User: The target is an NlpC/P60 domain-containing protein.

Target sequence: MKYDDLLNVPFKKFGRDKSGFDCYGVVMECCKRAGTPLKDLYGGIVDLPAESVNDYISGGLNVRQIEEPKIGALIYSIYHGNTHVGYIVERGKVLHATMDKGVKISPLAVMKPIAYYEVINESDTL

Starting nanobody: QVQLQESGGGLVQAGESLRLSCAASGGTISNLPMGWFRQAPGKEREFVASISASGRFTYAMDFVKGRFTISRDNSKNTLYLQMNSLKPEDTAVYYCAASEYPFMNTNEEFYDYWGQGTQVTVSS

Co-folded model of the target and the binder:
Amino acid sequence: MKYDDLLNVPFKKFGRDKSGFDCYGVVMECCKRAGTPLKDLYGGIVDLPAESVNDYISGGLNVRQIEEPKIGALIYSIYHGNTHVGYIVERGKVLHATMDKGVKISPLAVMKPIAYYEVINESDTL
Amino acid sequence: QVQLQESGGGLVQAGESLRLSCAASGGTISNLPMGWFRQAPGKEREFVASISASGRFTYAMDFVKGRFTISRDNSKNTLYLQMNSLKPEDTAVYYCAASEYPFMNTNEEFYDYWGQGTQVTVSS
Repeated sequence: MKYDDLLNVPFKKFGRDKSGFDCYGVVMECCKRAGTPLKDLYGGIVDLPAESVNDYISGGLNVRQIEEPKIGALIYSIYHGNTHVGYIVERGKVLHATMDKGVKISPLAVMKPIAYYEVINESDTL
Repeated sequence: QVQLQESGGGLVQAGESLRLSCAASGGTISNLPMGWFRQAPGKEREFVASISASGRFTYAMDFVKGRFTISRDNSKNTLYLQMNSLKPEDTAVYYCAASEYPFMNTNEEFYDYWGQGTQVTVSS
């Protein structure tokens, strides 16, 4: 999907459009553009049990954990002490919203992901 | 509206331990990331540690890492800070805080509910 127009959009708590994004909001926009919409889990943190995808699905979030990064996958990390999500836009490149510089690209290795997820099409599952 | 009350502070000798509690009332904290902050005399309030809503993820500043452990019991609507190997430099008022923003954060501006604080004094 194309993402160049998302770069440098400022950070905004609960932001969901180009007037400002938070980390979840820009990931939602990427998923929407990719044709696999991510549900807005506005009141919850993406707190995954290490061993179970089913807890996410039961909690209403349409993702499942995957073992290896791929283009279009989500990452979950602790970024500068904050729980944080990003979108893999290209091999080794993560698009994410940061408080200090807005939406930017960072190397996947620098993000030190603790988990990867793919978006599940709700029509194809439970 | 959520109201927070810290307890467990006091006067201790260097090297001793304390456990702080933060009881929530007027609402549940189970969906809220939470944190501990502290303010020493004449200093600005500073971040100590945070915990995700489920309690699965935590982060602590380097100056307390390995000594302080943040935890929560959502069934008791309570946040904890276990403080081991206390030093005189840990002397401060300790505040618990909760955030309506769903991501765990080190910046106090993201926290919406604050306790009144509990004094911890560590003598040498």

All structures and binding outcomes here are computed predictions, not measurements.

Nanobody Ser54, in CDR2, hydrogen-bonds to target Asp47, and Asn105, in CDR3, rests against target Asn82. What do Ser54→Thr and Asn105→Leu do together?

Advisor: Predicted binding is weaker, so the starting design remains the parent. Thr54 keeps the side-chain bond to Asp47 but loses the backbone one, while Leu105 makes a backbone bond to Asn82. Either replacement could be responsible.

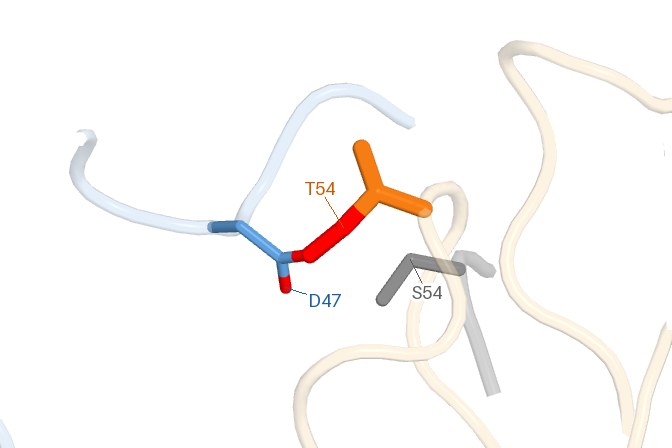
Ser54→Thr beside target Asp47, with the old side chain gray, the new one orange and target residues blue. Each close-up shows one of several predicted models, with close polar atoms joined by dashes; a bond that most other predictions lack is treated as absent in the text.

User: Nanobody Ser52 also hydrogen-bonds to target Asp47. What about Ser52→Lys?

Advisor: Predicted affinity is far lower. No reliable pose emerges, so it is only a guess that lysine is too long to fit.

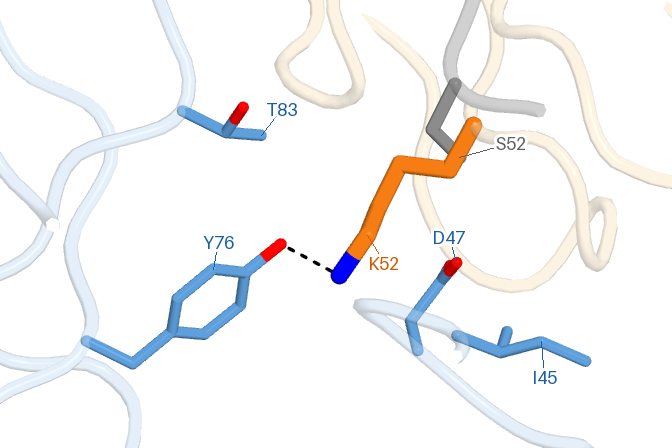
Ser52→Lys with target Ile45, Asp47, Tyr76 and Thr83.

User: And Ser50→Phe, where the CDR2 serine grazes target Gly81?

Advisor: A large predicted loss. The ring finds no lasting contact, and nanobody Phe57 leaves target Tyr76 and Ile114, suggesting that bulk disturbs the loop.

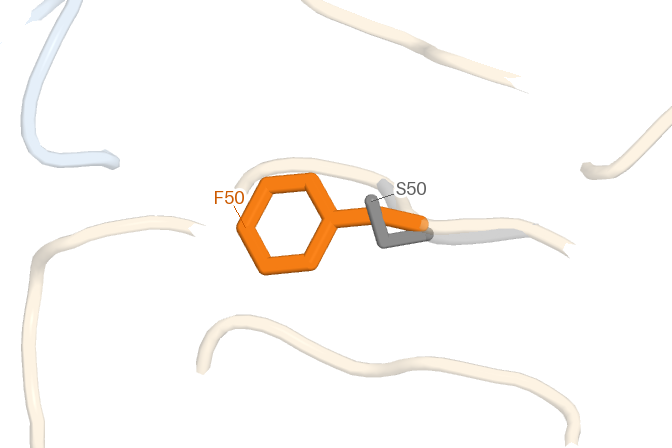
Ser50→Phe, with the old binder laid onto the new pose.

User: Arg56 in CDR2 hydrogen-bonds to the backbone of target Leu48, and Phe110 in CDR3 lies against target Phe11, Lys13 and Met99. What about Arg56→Ile with Phe110→Asp?

Advisor: This mutant is predicted to bind worse. Ile56 has no stable contact, and Asp110 trades aromatic packing for a salt bridge to Lys13, possibly a poor exchange.

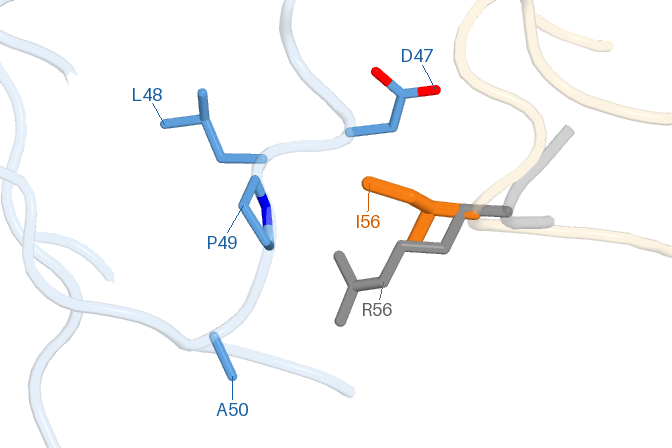
Arg56→Ile near target Asp47, Leu48, Pro49 and Ala50.

User: Suppose Arg56→Ile comes instead with Tyr59→Phe, whose CDR2 tyrosine sits against target Gly81?

Advisor: Predicted binding is stronger, and this becomes the parent. Phe59 still meets Gly81, Ile56 has no consistent partner, and nanobody Ser52 and Ser54 lose hydrogen bonds to target Asp47. These contacts don't explain the gain.

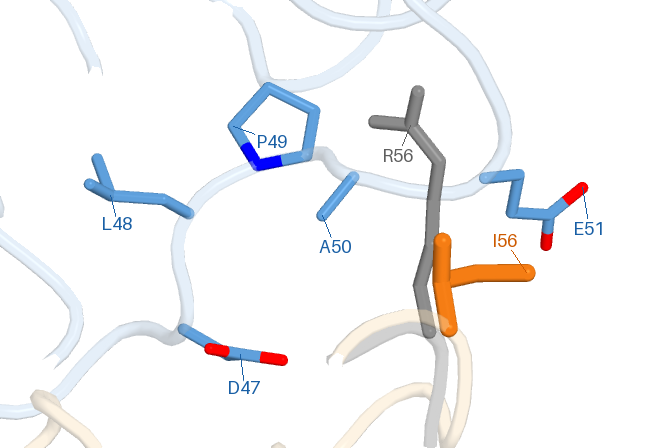
Arg56→Ile near target Leu48, Pro49, Ala50 and Glu51.

User: What about Asn105→Gln, next to target Asn82?

Advisor: A predicted gain, so Gln105 joins the parent. It touches the same residue; perhaps the longer side chain seats its amide more comfortably.

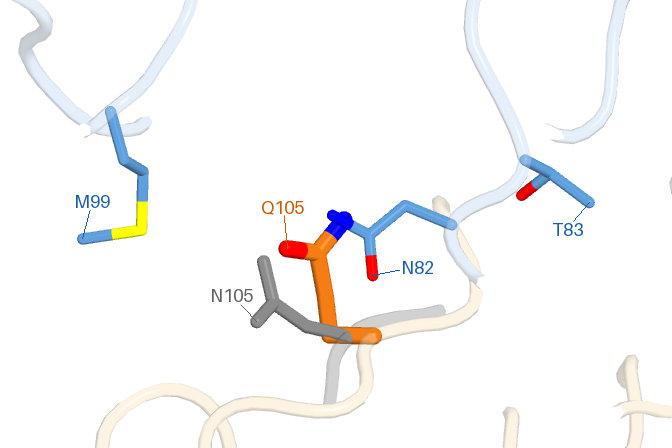
Asn105→Gln with target Asn82, Thr83 and Met99.

User: Phe57 in CDR2 nestles among target Tyr76, Ile78, Thr83 and Ile114. How does Phe57→Val fare?

Advisor: Predicted affinity is about the same, and the parent stays. Valine loses those contacts, but the pose shifts, bringing nanobody Ile56 to target Tyr76 and nanobody Thr58 to target Gly81, which may compensate.

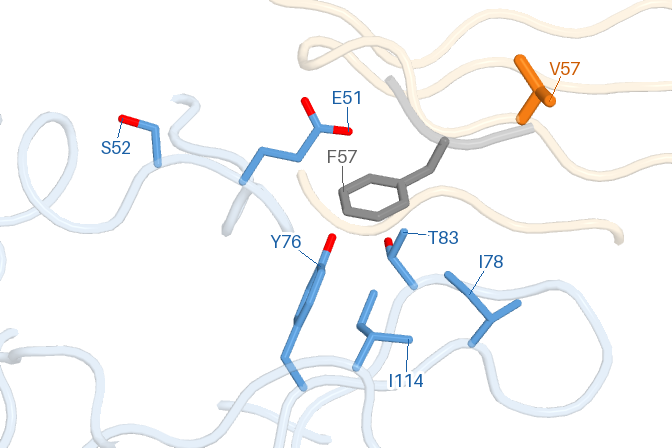
Phe57→Val with target Tyr76, Ile78, Thr83 and Ile114.

User: And Phe57→Lys, in that same patch?

Advisor: It is predicted to bind far worse. Lysine touches target Glu51 and Tyr76; placing a charge beside a largely hydrophobic surface is probably costly.

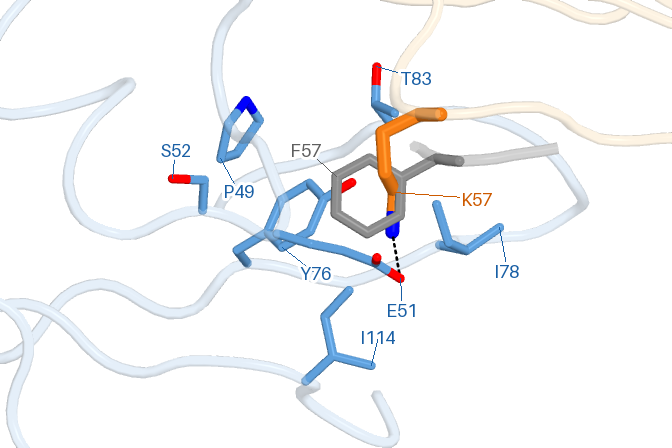
Phe57→Lys with target Glu51, Tyr76, Ile78 and Ile114.

User: Phe103 in CDR3 contacts target Cys23, Tyr24, Tyr42, Thr83, His84 and Val85. What about Phe103→Thr with Phe57→Met?

Advisor: Predicted binding is much weaker. In a shifted pose, Met57 meets target Pro49 and Ile78, while Thr103 reaches only target Val46 and Thr83. An underfilled pocket is plausible, though neither replacement is isolated.

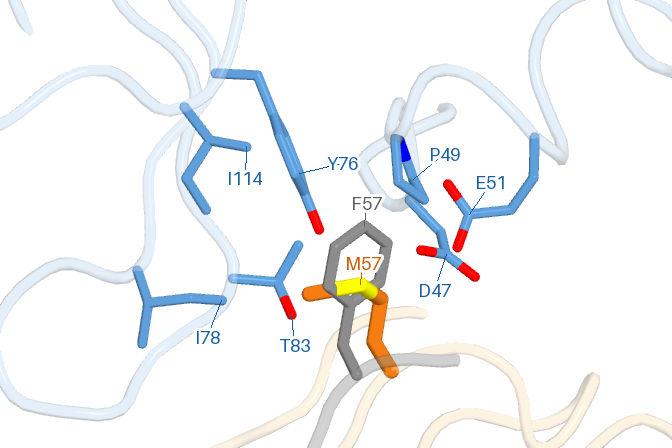
Phe57→Met with target Pro49, Tyr76 and Ile78.

User: Nanobody Ser50 brushes target Gly81, and Asp112 in CDR3 brushes target Lys13. What do Ser50→Ile and Asp112→Met give?

Advisor: A large predicted loss. Ile50 remains marginal, Met112 makes no lasting contact, and the pose moves. Crowding at position 50 would fit the phenylalanine result, but removing the acid may also matter.

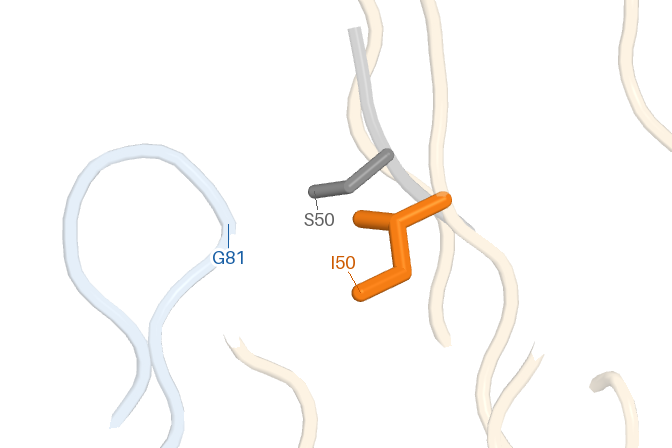
Ser50→Ile near target Gly81.

User: Tyr101 in CDR3 lies against target Lys13, Phe14 and Asp22, hydrogen-bonding to the last. What about Tyr101→Glu?

Advisor: Predicted affinity is much lower. Glutamate still touches Lys13 and Phe14, but puts negative charge beside Asp22, probably replacing a hydrogen bond with repulsion.

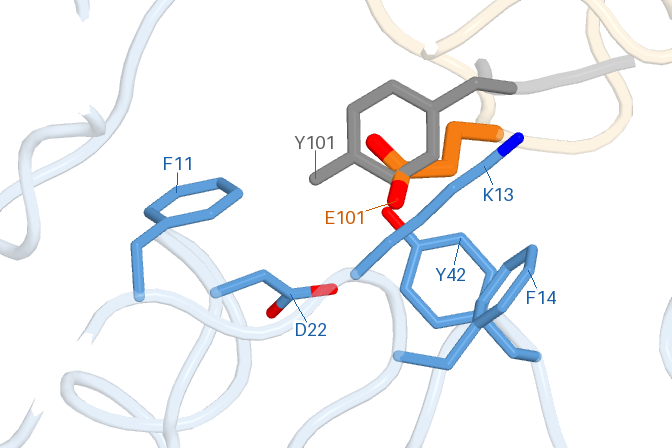
Tyr101→Glu with target Lys13, Phe14 and Asp22.

User: Back at the patch around target Tyr76, what does Phe57→Asn do?

Advisor: Predicted binding is essentially unchanged, so the parent keeps phenylalanine. Asparagine hydrogen-bonds to Tyr76 and touches target Thr83, which may offset the lost ring.

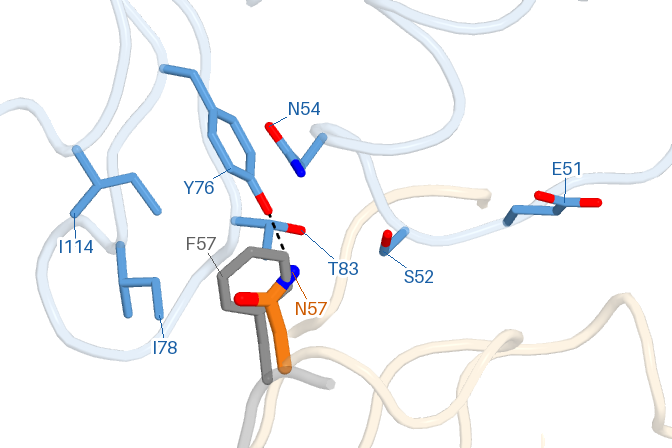
Phe57→Asn with target Tyr76, Ile78 and Thr83.

User: In the parent, Ser52 just reaches target Glu51, and Gln105 contacts target Asn82. How about Ser52→Leu with Gln105→Asn?

Advisor: The pair is predicted to bind much worse. Leu52 presses on target Thr83, and Asn105 only skims target Asn82 and Met99. Undoing the glutamine gain probably contributes, and leucine may be too bulky.

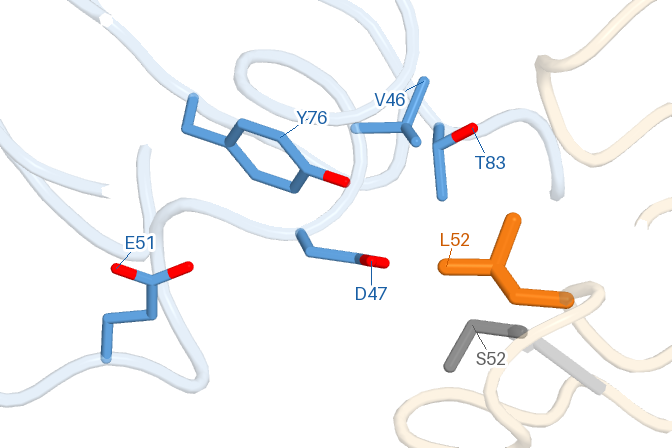
Ser52→Leu with target Asp47, Glu51 and Thr83.

User: What if Tyr101→Leu replaces the ring beside target Asp22?

Advisor: Predicted binding is far weaker. Leucine retains target Lys13 and Phe14 but loses Asp22, and the pose shifts. Hydrophobic contact alone seems insufficient.

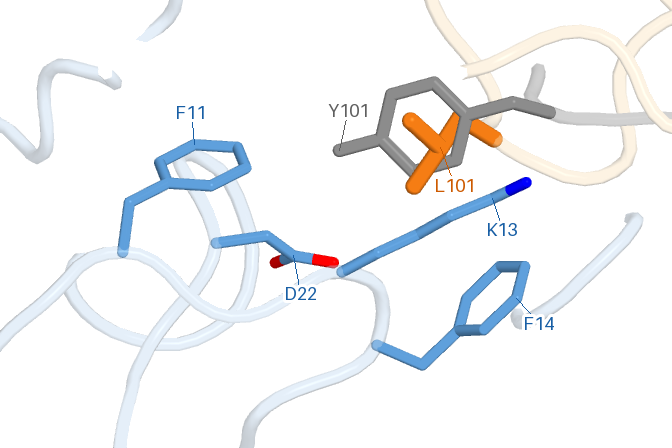
Tyr101→Leu with target Lys13, Phe14 and Asp22.

User: And Phe110→Asn, where the ring covers target Phe11, Lys13 and Met99?

Advisor: Predicted affinity is lower. Asparagine makes only glancing contact with Lys13 and Met99. Together with the aspartate mutant, this suggests the patch favors a broad nonpolar side chain.

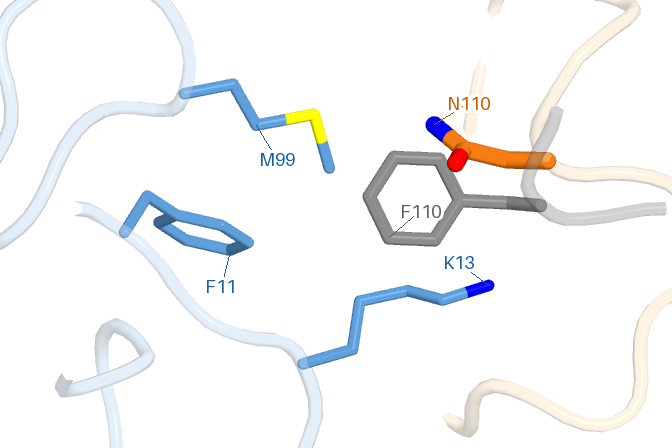
Phe110→Asn with target Phe11, Lys13 and Met99.

User: Nanobody Phe59 rests on target Gly81, and Phe103 fills the pocket by target Tyr24. What about Phe59→Gln with Phe103→Asn?

Advisor: The predicted loss is large. Gln59 keeps Gly81, while Asn103 touches target Val46 and hydrogen-bonds to the backbone of target Thr83, vacating most of the pocket. That is the likelier cause, though the replacements aren't separated.

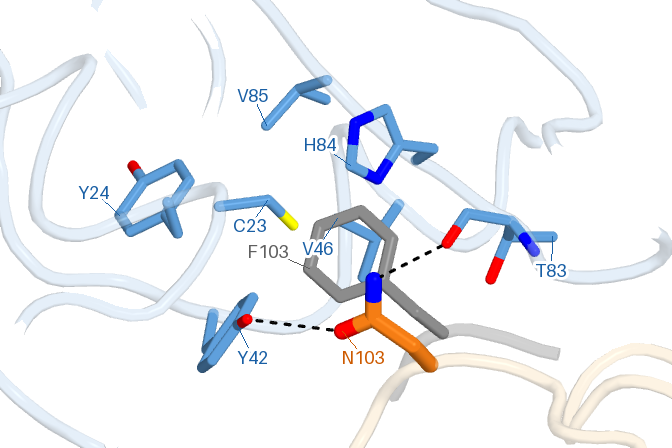
Phe103→Asn with target Cys23, Tyr24, Val46, Thr83 and Val85.

User: How does Tyr101→His do against target Lys13, Phe14 and Asp22?

Advisor: It is predicted to bind far worse. Histidine keeps those partners and the Asp22 hydrogen bond, so its own contacts don't explain this. However, nanobody Pro102 loses target Phe14, as with glutamate and leucine, hinting that tyrosine positions the loop.

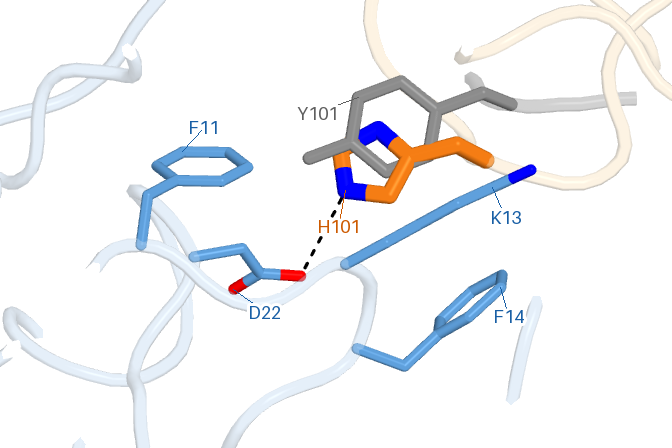
Tyr101→His with target Lys13, Phe14 and Asp22.

User: Pro33 in CDR1 has no regular contact with the target. What about Pro33→Asn?

Advisor: Predicted affinity is higher, and this mutant becomes the parent. Asn33 only grazes target Ile45, but the pose shifts. The benefit may be indirect, with removal of the rigid proline letting the loops settle differently.

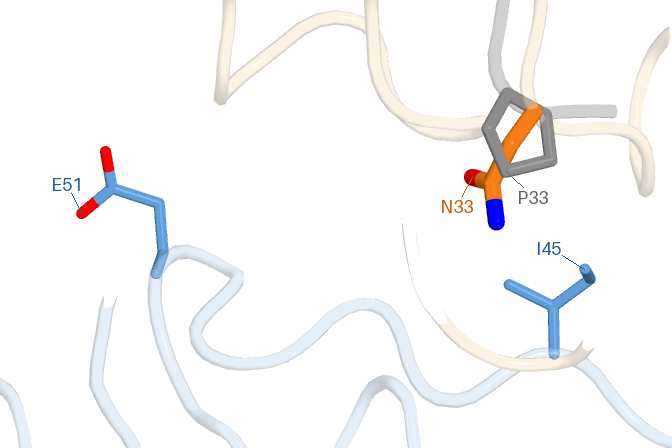
Pro33→Asn near target Ile45 and Glu51.

User: Which design is best overall?

Advisor: The one carrying Pro33→Asn, Arg56→Ile, Tyr59→Phe and Asn105→Gln. It is predicted to bind far better than the starting nanobody, with a confidently modelled interface.

Final sequence: QVQLQESGGGLVQAGESLRLSCAASGGTISNLNMGWFRQAPGKEREFVASISASGIFTFAMDFVKGRFTISRDNSKNTLYLQMNSLKPEDTAVYYCAASEYPFMQTNEEFYDYWGQGTQVTVSS

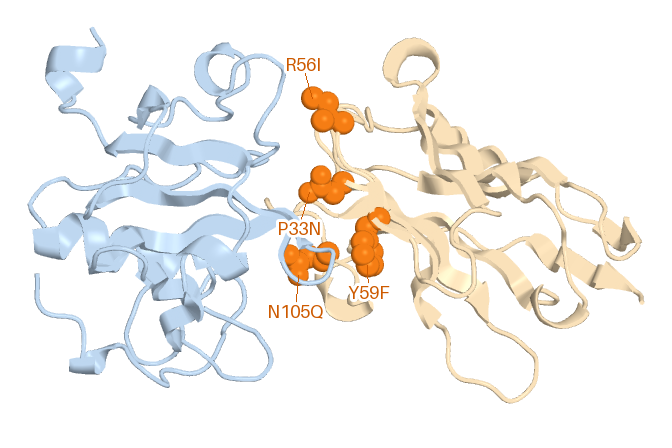
The whole final complex, target pale blue and binder pale orange, with side chains that differ from the start as orange spheres.

User: What does this target want from a binder?

Advisor: The predictions favor an aromatic CDR3. Tyr101 lies on target Lys13 and Phe14 and bonds to Asp22, and even histidine cannot stand in for it. Phe110 covers target Phe11, Lys13 and Met99. Phe103 fills the pocket lined by target Cys23, Tyr24, His84 and Val85, though its evidence comes from paired replacements. Nanobody Met104 and Thr106 add backbone hydrogen bonds to target Thr83 and Asn82, and between them glutamine is favored over asparagine.

In the final CDR2, the small residues Ser52, Ala53 and Ser54 hydrogen-bond to target Asp47. Ile56 and Phe59, favored as a pair, rest on target Ala50 and Gly81. Position 57 accepts valine or asparagine despite phenylalanine's broad contacts, and in CDR1 asparagine is preferred to proline at 33.

The predictions argue against bulk at nanobody positions 50 and 52, lysine at 57, replacing Tyr101, and small polar residues in place of the rings at 103 and 110.